The target is nucleoid-associated protein DD384_02910, from the Terrabacteria group.

Target sequence: MNQMQQMLQQAQKMQRQLQKAHAELDTKEFTVEKAGLVTVVLTGDKKVKSISIDKDALNPDDAEMVQDTIIAAINEAIDQITEANNKIDEEITGRSGGLF

Starting antibody Fv, numbered sequentially along each chain: VH: DVQLQESGPSLVKPSQTLSLTCSVTGDSISSDNWSWIRKFPGNRLEYMGYVSDSGTTYYNPSLKSRISITRDTSKNQYYLDLNSVTTEDTATYYCANYGGEYWGQGTLVTVSA VL: DIVLTQSPATLSVTPGNSVSLSCRASQSVGYDLHWYQQKSHESPRLLIKAAKYRVSGIPSRFSGSGSGTDFTLSINSVETEDFGMYFCQQSKSENRTFGGGTKLEIK

This is the structural model for those sequences.
């Protein structure tokens, strides 16, 4: 097998490994609790599965704070999903980050 | 009723790995995120990290190269491994759920030659 | 890191009197500030979450206030069972931090 064929075979293997690993991640749940008041659950494909809000925060005076807390919780869950995807890419491609 | 209990050695030699177990009863560990916290002599508390319901982890940057938090859902347990300990790692170690609603009793670990 | 500075370090009080404990954050934490009590030889106990929300089962003499950088835990009519350490903790960042604590002791 010449050097060109080996590189192509390795690239195809890497692509299959990445596809499988990301597909498995898409089904995982990422739970984030913020301020002890809001819990969100996202799936790894970045879809919001559920939002739970502490009953004591469900009053008119706290509405803006609750909205901001939900936004923060969802964004943190998205950051966790992004990091999990990046770790998959690093593990399969062999890149360790930093200098090329 | 959710209860947490730490277990492991009370004495560890420098350069070794500190390994602790938190046993959870009254709920499945798959239903929450689970933390390790330590209290140093002099009443300083340090949040060490957590393992999530999806098995992802967060580690305090000051510990990131030395810490590992894992879980075994079949045993309803989660674990702390802290590598390369020094006497500065002497502390009371607590397991707790992420929200801080449930805590173990704490276990004192002394690092000494 | 977000540094939490608690004051005073020690607060001596006669049972029946009221006290206020301060926690100041080095940058805004919004409402993501929690209060814990720790008595000798016990684990921390969550008292107040999100600056002002008393946890179920906590006596009503405990209350919290503040937002942003300045927070207060108030204990109205201190009881003998209240003596111990009090810690604030922020969860604005994933790098959660605790304050240095206030020791509440009998005068």
């Amino acid at each position: 097998m010449n050097q060109m064929q080996q590189m192509l075979q390795q690239a195809q293997k890497m692509q299959r490994q990445l596809q499988k690993a990301h597909a498995e991640l898409d089904t995982k749940e990422f739970t984030v609790e913020k301020a002890g008041l809001v819990t969100v659950v996202l799936t790894g494909d970045k879809k919001v599965k559920s939002i739970s809000i502490d009953k004591d925060a469900l009053n008119p005076d706290d509405a803006e704070m609750v909205q901001d807390t939900i936004i923060a919780a969802i964004n943190e869950a998205i950051d966790q999903i992004t990091e999990a995807n990046n770790k998959i890419d690093e593990e399969i491609t062999g890149r360790s980050g930093g200098l090329f | 009723d959710v209860q947490l209990q730490e277990s492991g050695p009370s004495l560890v030699k420098p350069s070794q790995t500190l390994s602790l177990t938190c046993s959870v009863t009254g709920d499945s560990i798959s239903s929450d995120n689970w933390s390790w916290i330590r209290k140093f002599p002099g009443n300083r508390l340090e949040y060490m990290g957590y393992v999530s319901d999806s098995g992802t982890t967060y580690y305090n940057p000051s510990l990131k190269s030395r810490i590992s938090i894992t879980r075994d859902t079949s045993k309803n347990q989660y674990y702390l491994d802290l590598n390369s300990v020094t006497t500065e790692d002497t502390a009371t170690y607590y397991c707790a759920n992420y929200g801080g609603e449930y805590w173990g009793q704490g276990t004192l670990v002394t690092v000494s030659a | 890191d977000i540094v939490l500075t608690q004051s005073p370090a020690t607060l001596s009080v006669t049972p029946g009197n009221s006290v206020s404990l301060s926690c100041r954050a080095s940058q805004s934490v919004g409402y993501d500030l929690h209060w814990y009590q720790q008595k000798s030889h016990e684990s921390p106990r969550l008292l107040i979450k999100a600056a002002k929300y008393r946890v179920s089962g906590i006596p009503s003499r405990f209350s919290g206030s503040g937002s942003g950088t300045d927070f207060t835990l108030s204990i109205n009519s201190v009881e003998t069972e209240d003596f111990g350490m009090y810690f604030c903790q922020q969860s604005k960042s994933e790098n959660r931090t605790f304050g240095g604590g206030t020791k509440l002791e009998i005068k």

All structures, and every gain or loss in binding, are computed rather than measured.

The first variant combines heavy S54->K in CDR-H2 with light K49->N in the framework. The serine only grazes target K28, E29 and F30, while the lysine lies against target G36, hydrogen-bonds to its backbone and forms a salt bridge with target D54. Predicted affinity is flagged as down, so the starting design remains the incumbent. No reliable pose emerges. Losing the salt bridge is a plausible cause, though either edit could be responsible.

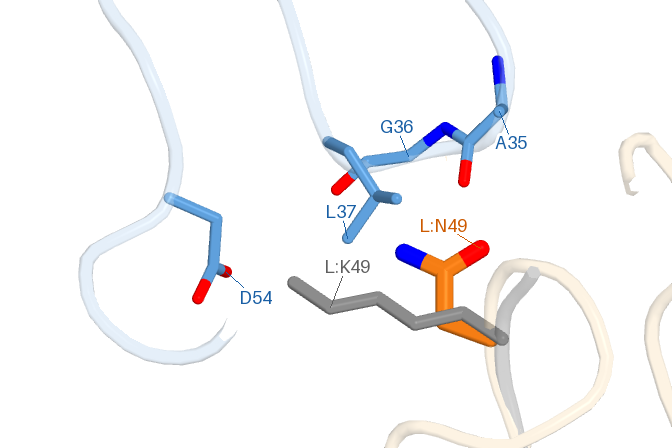
Light K49->N, overlaid on the earlier pose, with the old side chain gray, the new one orange and target A35, G36, L37 and D54 blue. Each close-up shows one of several predicted models, with close polar atoms joined by dashes; the text counts only contacts that most of the models share.

Heavy N33->D changes a CDR-H1 residue that hydrogen-bonds to the backbone of target T31. This variant is predicted to perform worse than the incumbent. Its placement is uncertain, but aspartate lacks the amide's hydrogen-bond donor and brings negative charge toward an acidic target strand, either of which could hurt.

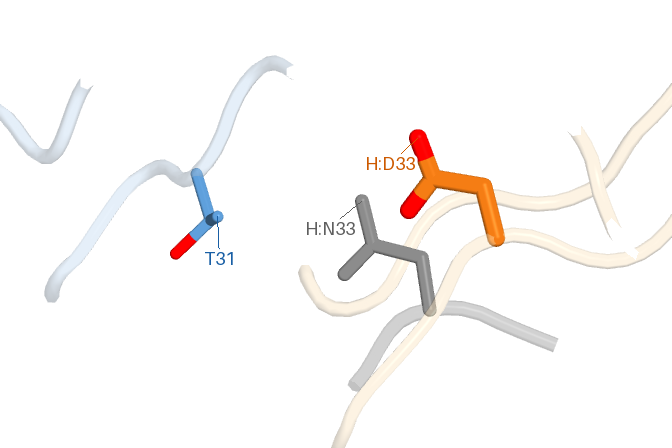
Heavy N33->D beside target T31.

Heavy T56->I in CDR-H2 comes with light E94->R in CDR-L3. The threonine just brushes target Q80, and the glutamate sits near the like charge of target E76. If both edits are introduced, binding is expected to improve, and this variant becomes the incumbent. Heavy I56 rests on target F30, while light R94 lies against target E76 and forms a salt bridge with target E83. Hydrophobic contact and the switch from repulsion to attraction may both contribute.

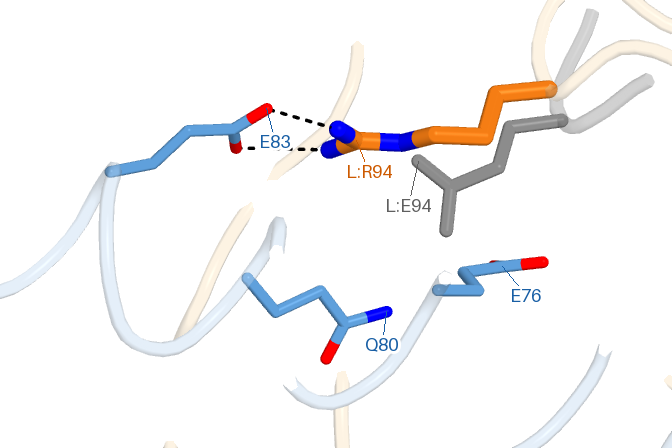
Light E94->R with target E76, Q80 and E83.

Heavy N33->L is paired with light R96->P in CDR-L3. In the incumbent, the asparagine hardly reaches target T31, and the arginine has no stable contact. The edits render the binder more potent in the prediction, and both are kept. Heavy L33 packs against target T31, perhaps favoring its methyl group, while light P96 makes no lasting contact. Heavy S54 gains a hydrogen bond to the backbone of target E29, and heavy Y98 settles against target E33, although heavy D53 now sits near the like charge of target E29. A closer fit along this strand may explain the pair's gain.

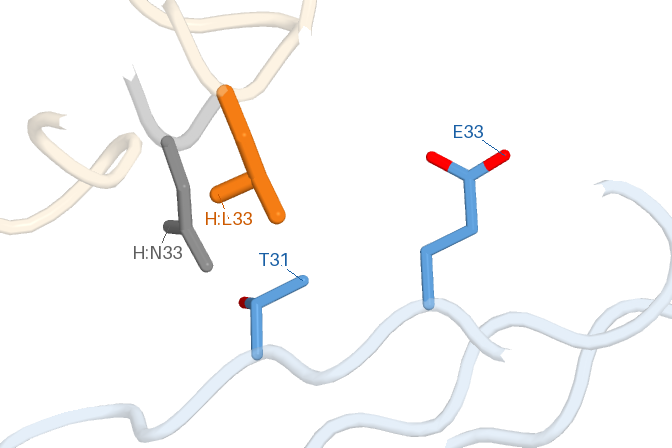
Heavy N33->L with target T31 and E33.

Light R94->K replaces the arginine that lies against target E76 and pairs with target E83. Predicted affinity is flagged as flat, and the incumbent stays. Lysine only skims both glutamates, which suggests that positive charge near this acidic helix matters more than arginine's particular contacts.

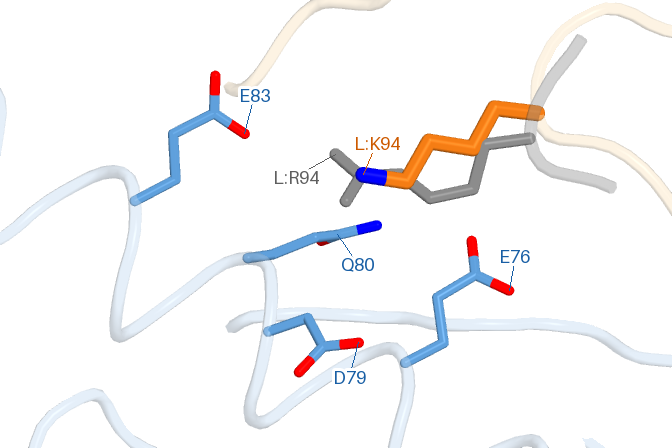
Light R94->K with target E76, D79, Q80 and E83.

Heavy Y98->V in CDR-H3 and light R94->D replace the ring against target E33 and the arginine engaging target E76 and E83. The variant is predicted to perform worse than the incumbent. Valine scarcely reaches target E33, aspartate puts a like charge by target E76, and light K92 loses its backbone hydrogen bond to target K34. Reduced packing and renewed repulsion are both plausible costs.

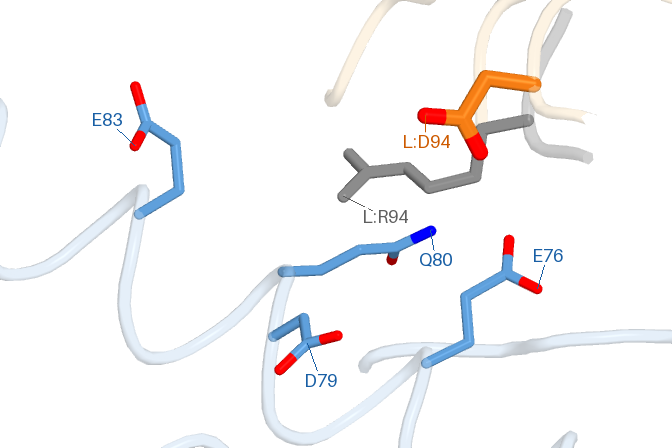
Light R94->D with target E76, D79, Q80 and E83.

Light K92->F alters the CDR-L3 residue whose backbone hydrogen-bonds to target K34. With this edit introduced, binding is expected to improve, and it is carried forward. The backbone bond persists, and heavy D53 no longer sits close to target E29. The ring gains no clear contact that explains the result, though removing a positive charge near target K34 may help.

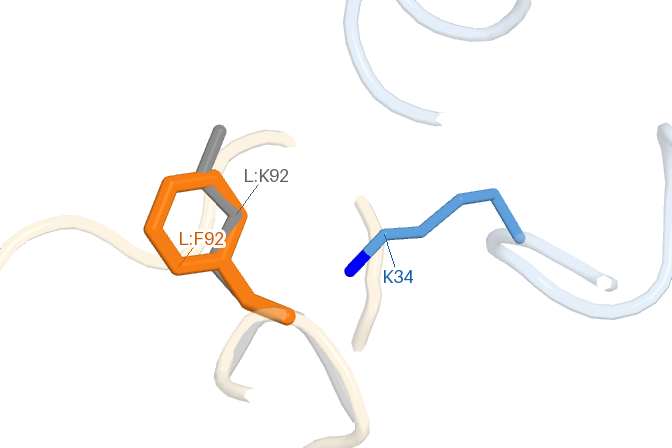
Light K92->F beside target K34.

Heavy I56->D is combined with light Y31->R in CDR-L1. The isoleucine rests on target K28 and F30, and the tyrosine on target M65. These edits render the binder far less potent in the prediction and are dropped. The variant cannot be placed with confidence. Both edits put charge where nonpolar surfaces met, a likely reason for the loss.

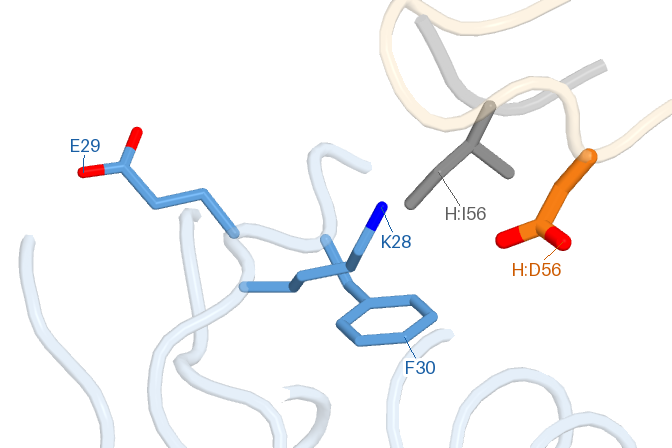
Heavy I56->D with target K28, E29 and F30.

Heavy L33->F and heavy D53->E enlarge two residues packed against target T31, to which the CDR-H2 aspartate also hydrogen-bonds. Predicted affinity is flagged as sharply down, and the incumbent stands. Phenylalanine still meets target T31, but glutamate hardly does. Hydrogen bonds from heavy S54 to target E29 and from light S91 to target K34 disappear, as does the packing of light K49 against target G36. Heavy Y58 gains a hydrogen bond to target Q80, and light R94 a salt bridge to target E76. Such scattered changes suggest that the added bulk shifts the whole interface.

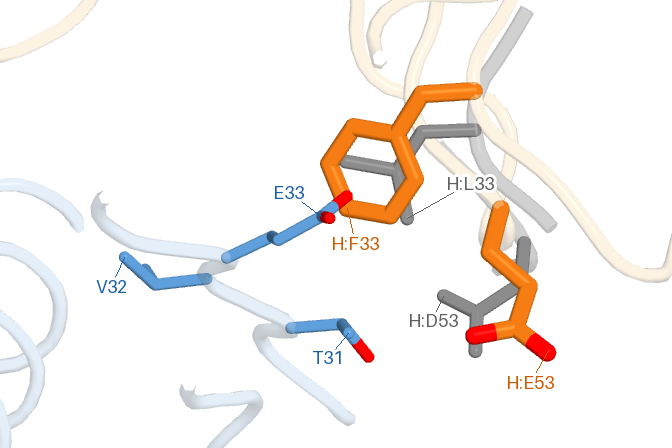
Heavy L33->F and heavy D53->E with target T31, V32 and E33.

Heavy I56->K and light Y31->P change the residues covering target K28 and F30 and target M65, respectively. The variant is predicted to perform far worse than the incumbent. There is no dependable pose to inspect. Lysine may be repelled by target K28, while proline removes the aromatic surface and may distort CDR-L1.

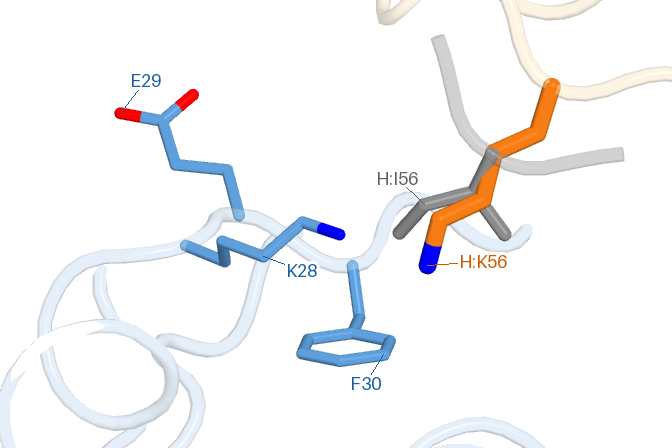
Heavy I56->K with target K28, E29 and F30.

Heavy Y98->H and light R94->F replace the tyrosine against target E33 and the arginine at target E76 and E83. If both are introduced, binding is expected to weaken, so neither is kept. Histidine only grazes target E33, and phenylalanine finds no stable partner. A new hydrogen bond from heavy Y50 to target Q80 apparently cannot offset the smaller ring and the missing positive charge.

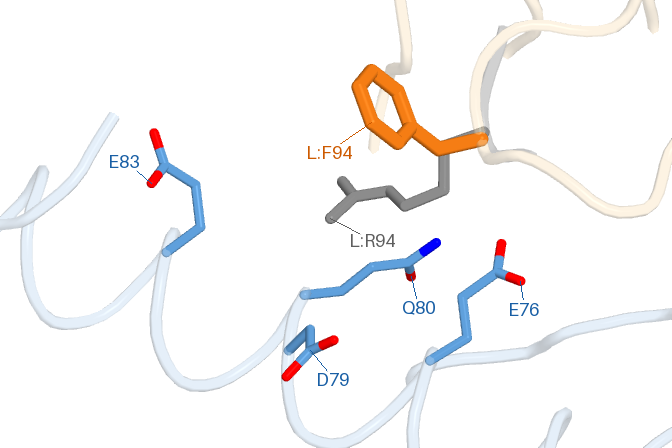
Light R94->F with target E76, D79, Q80 and E83.

Heavy D53->G comes with light G30->S in CDR-L1. The aspartate touches and hydrogen-bonds to target T31, whereas light G30 has no persistent contact. The pair renders the binder more potent in the prediction, giving a new incumbent. Neither new residue holds a contact, but light R94 adds a salt bridge to target E76, while light S91 loses its backbone hydrogen bond to target K34. Shedding an acid beside the acidic strand may outweigh the lost bonds, though the two edits' effects cannot be separated.

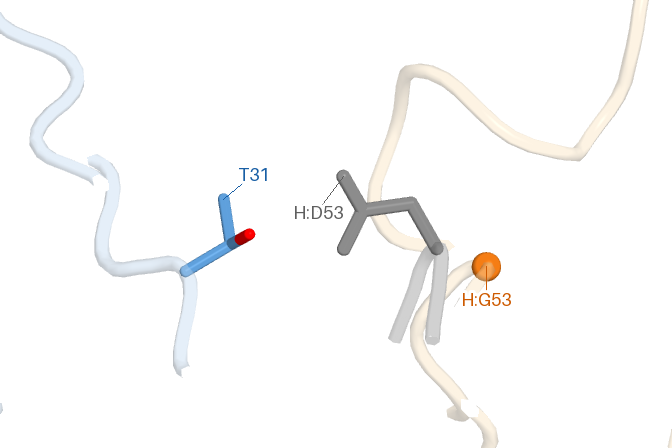
Heavy D53->G beside target T31.

Light V55->L changes a CDR-L2 residue with no lasting target contact. Predicted affinity is flagged as flat, and valine stays. Leucine also remains off the target, which probably explains why the extra carbon makes little difference.

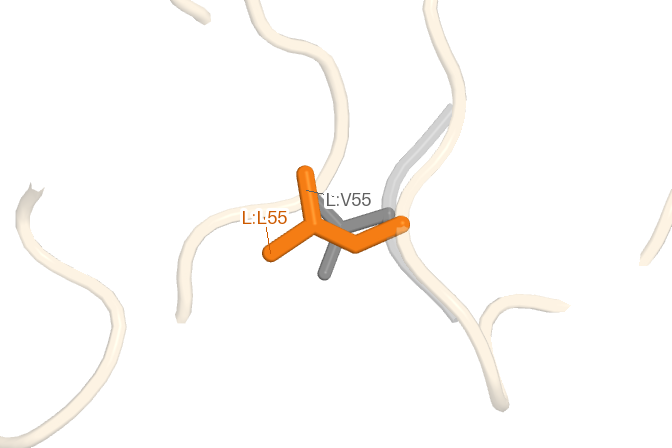
Light V55->L, with no target residue near enough to draw.

Light Y31->K and light D32->N alter neighbors in CDR-L1. The tyrosine lies on target M65, and the aspartate sits against target A35 and hydrogen-bonds to its backbone. The variant is predicted to perform far worse than the incumbent. No convincing pose is found. Lysine may be a poor substitute for a ring against methionine, and asparagine may accept the backbone hydrogen bond less well.

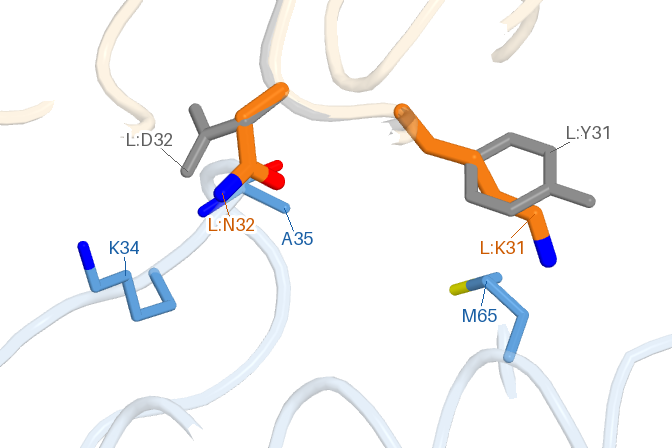
Light D32->N and light Y31->K, overlaid on the earlier pose, with target K34, A35 and M65.

Heavy S30->T in CDR-H1 is tried with light V55->L, both at positions without steady contact. If they are introduced, binding is expected to stay about the same, so the incumbent is retained. Neither replacement engages the target, consistent with conservative edits outside the contact surface.

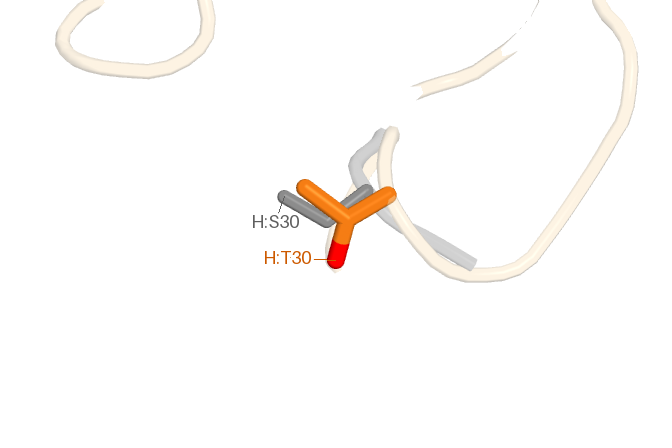
Heavy S30->T, with no target residue near enough to draw.

Heavy L33->A and heavy I56->S shorten the leucine against target T31 and the isoleucine against target K28 and F30. The edits render the binder far less potent in the prediction and are discarded. Neither small residue keeps a contact, and heavy S54 loses its hydrogen bond to target E29, although heavy Y58 gains one to target Q80. Lost hydrophobic packing is the likely cost.

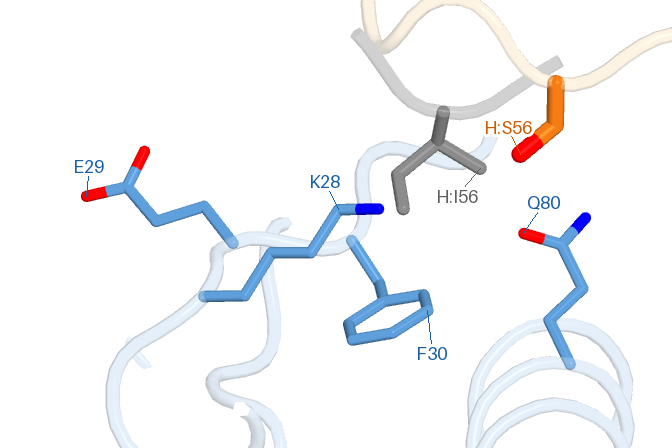
Heavy I56->S with target K28, E29, F30 and Q80.

The best design overall carries heavy N33->L, D53->G and T56->I with light G30->S, K92->F, E94->R and R96->P. It is predicted to bind far better than the start, and its interface is modelled with confidence.

Final design: VH: DVQLQESGPSLVKPSQTLSLTCSVTGDSISSDLWSWIRKFPGNRLEYMGYVSGSGITYYNPSLKSRISITRDTSKNQYYLDLNSVTTEDTATYYCANYGGEYWGQGTLVTVSA VL: DIVLTQSPATLSVTPGNSVSLSCRASQSVSYDLHWYQQKSHESPRLLIKAAKYRVSGIPSRFSGSGSGTDFTLSINSVETEDFGMYFCQQSFSRNPTFGGGTKLEIK

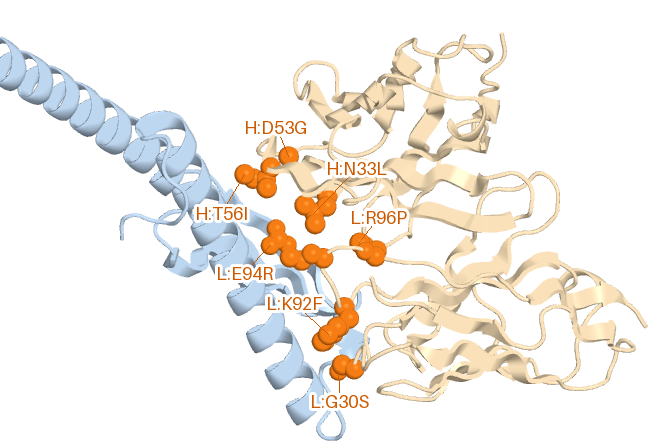
The final complex, with the target pale blue, the binder pale orange and side chains that differ from the start as orange spheres.

The predictions favor medium-sized hydrophobic side chains along target K28 to T31: leucine at heavy 33 and isoleucine at heavy 56. Beside them, they favor glycine at heavy 53, serine at heavy 54 to bond with the backbone of target E29, and tyrosine at heavy 98 to reach target E33. At the helix bearing target E76 and E83, they favor a positive residue at light 94, with arginine and lysine about equal, while heavy Y50 hydrogen-bonds to target Q80.

Elsewhere, the favored design keeps light Y31 on target M65, light D32 at target A35, and light K49 at target G36 and D54, and has phenylalanine in place of lysine at light 92. Other modelled contacts are untested by edits: light H34 and A50 at target A35, light K52 paired with target D62, and light Y53 across target L37, D56, A57, D62 and M65.

The predictions disfavor acids at heavy 33 and light 94, charged or small residues at heavy 56, alanine at heavy 33, added bulk around target T31, and replacing the tyrosines at heavy 98 and light 31. Most of these preferences come from paired edits, so each position's share remains an inference.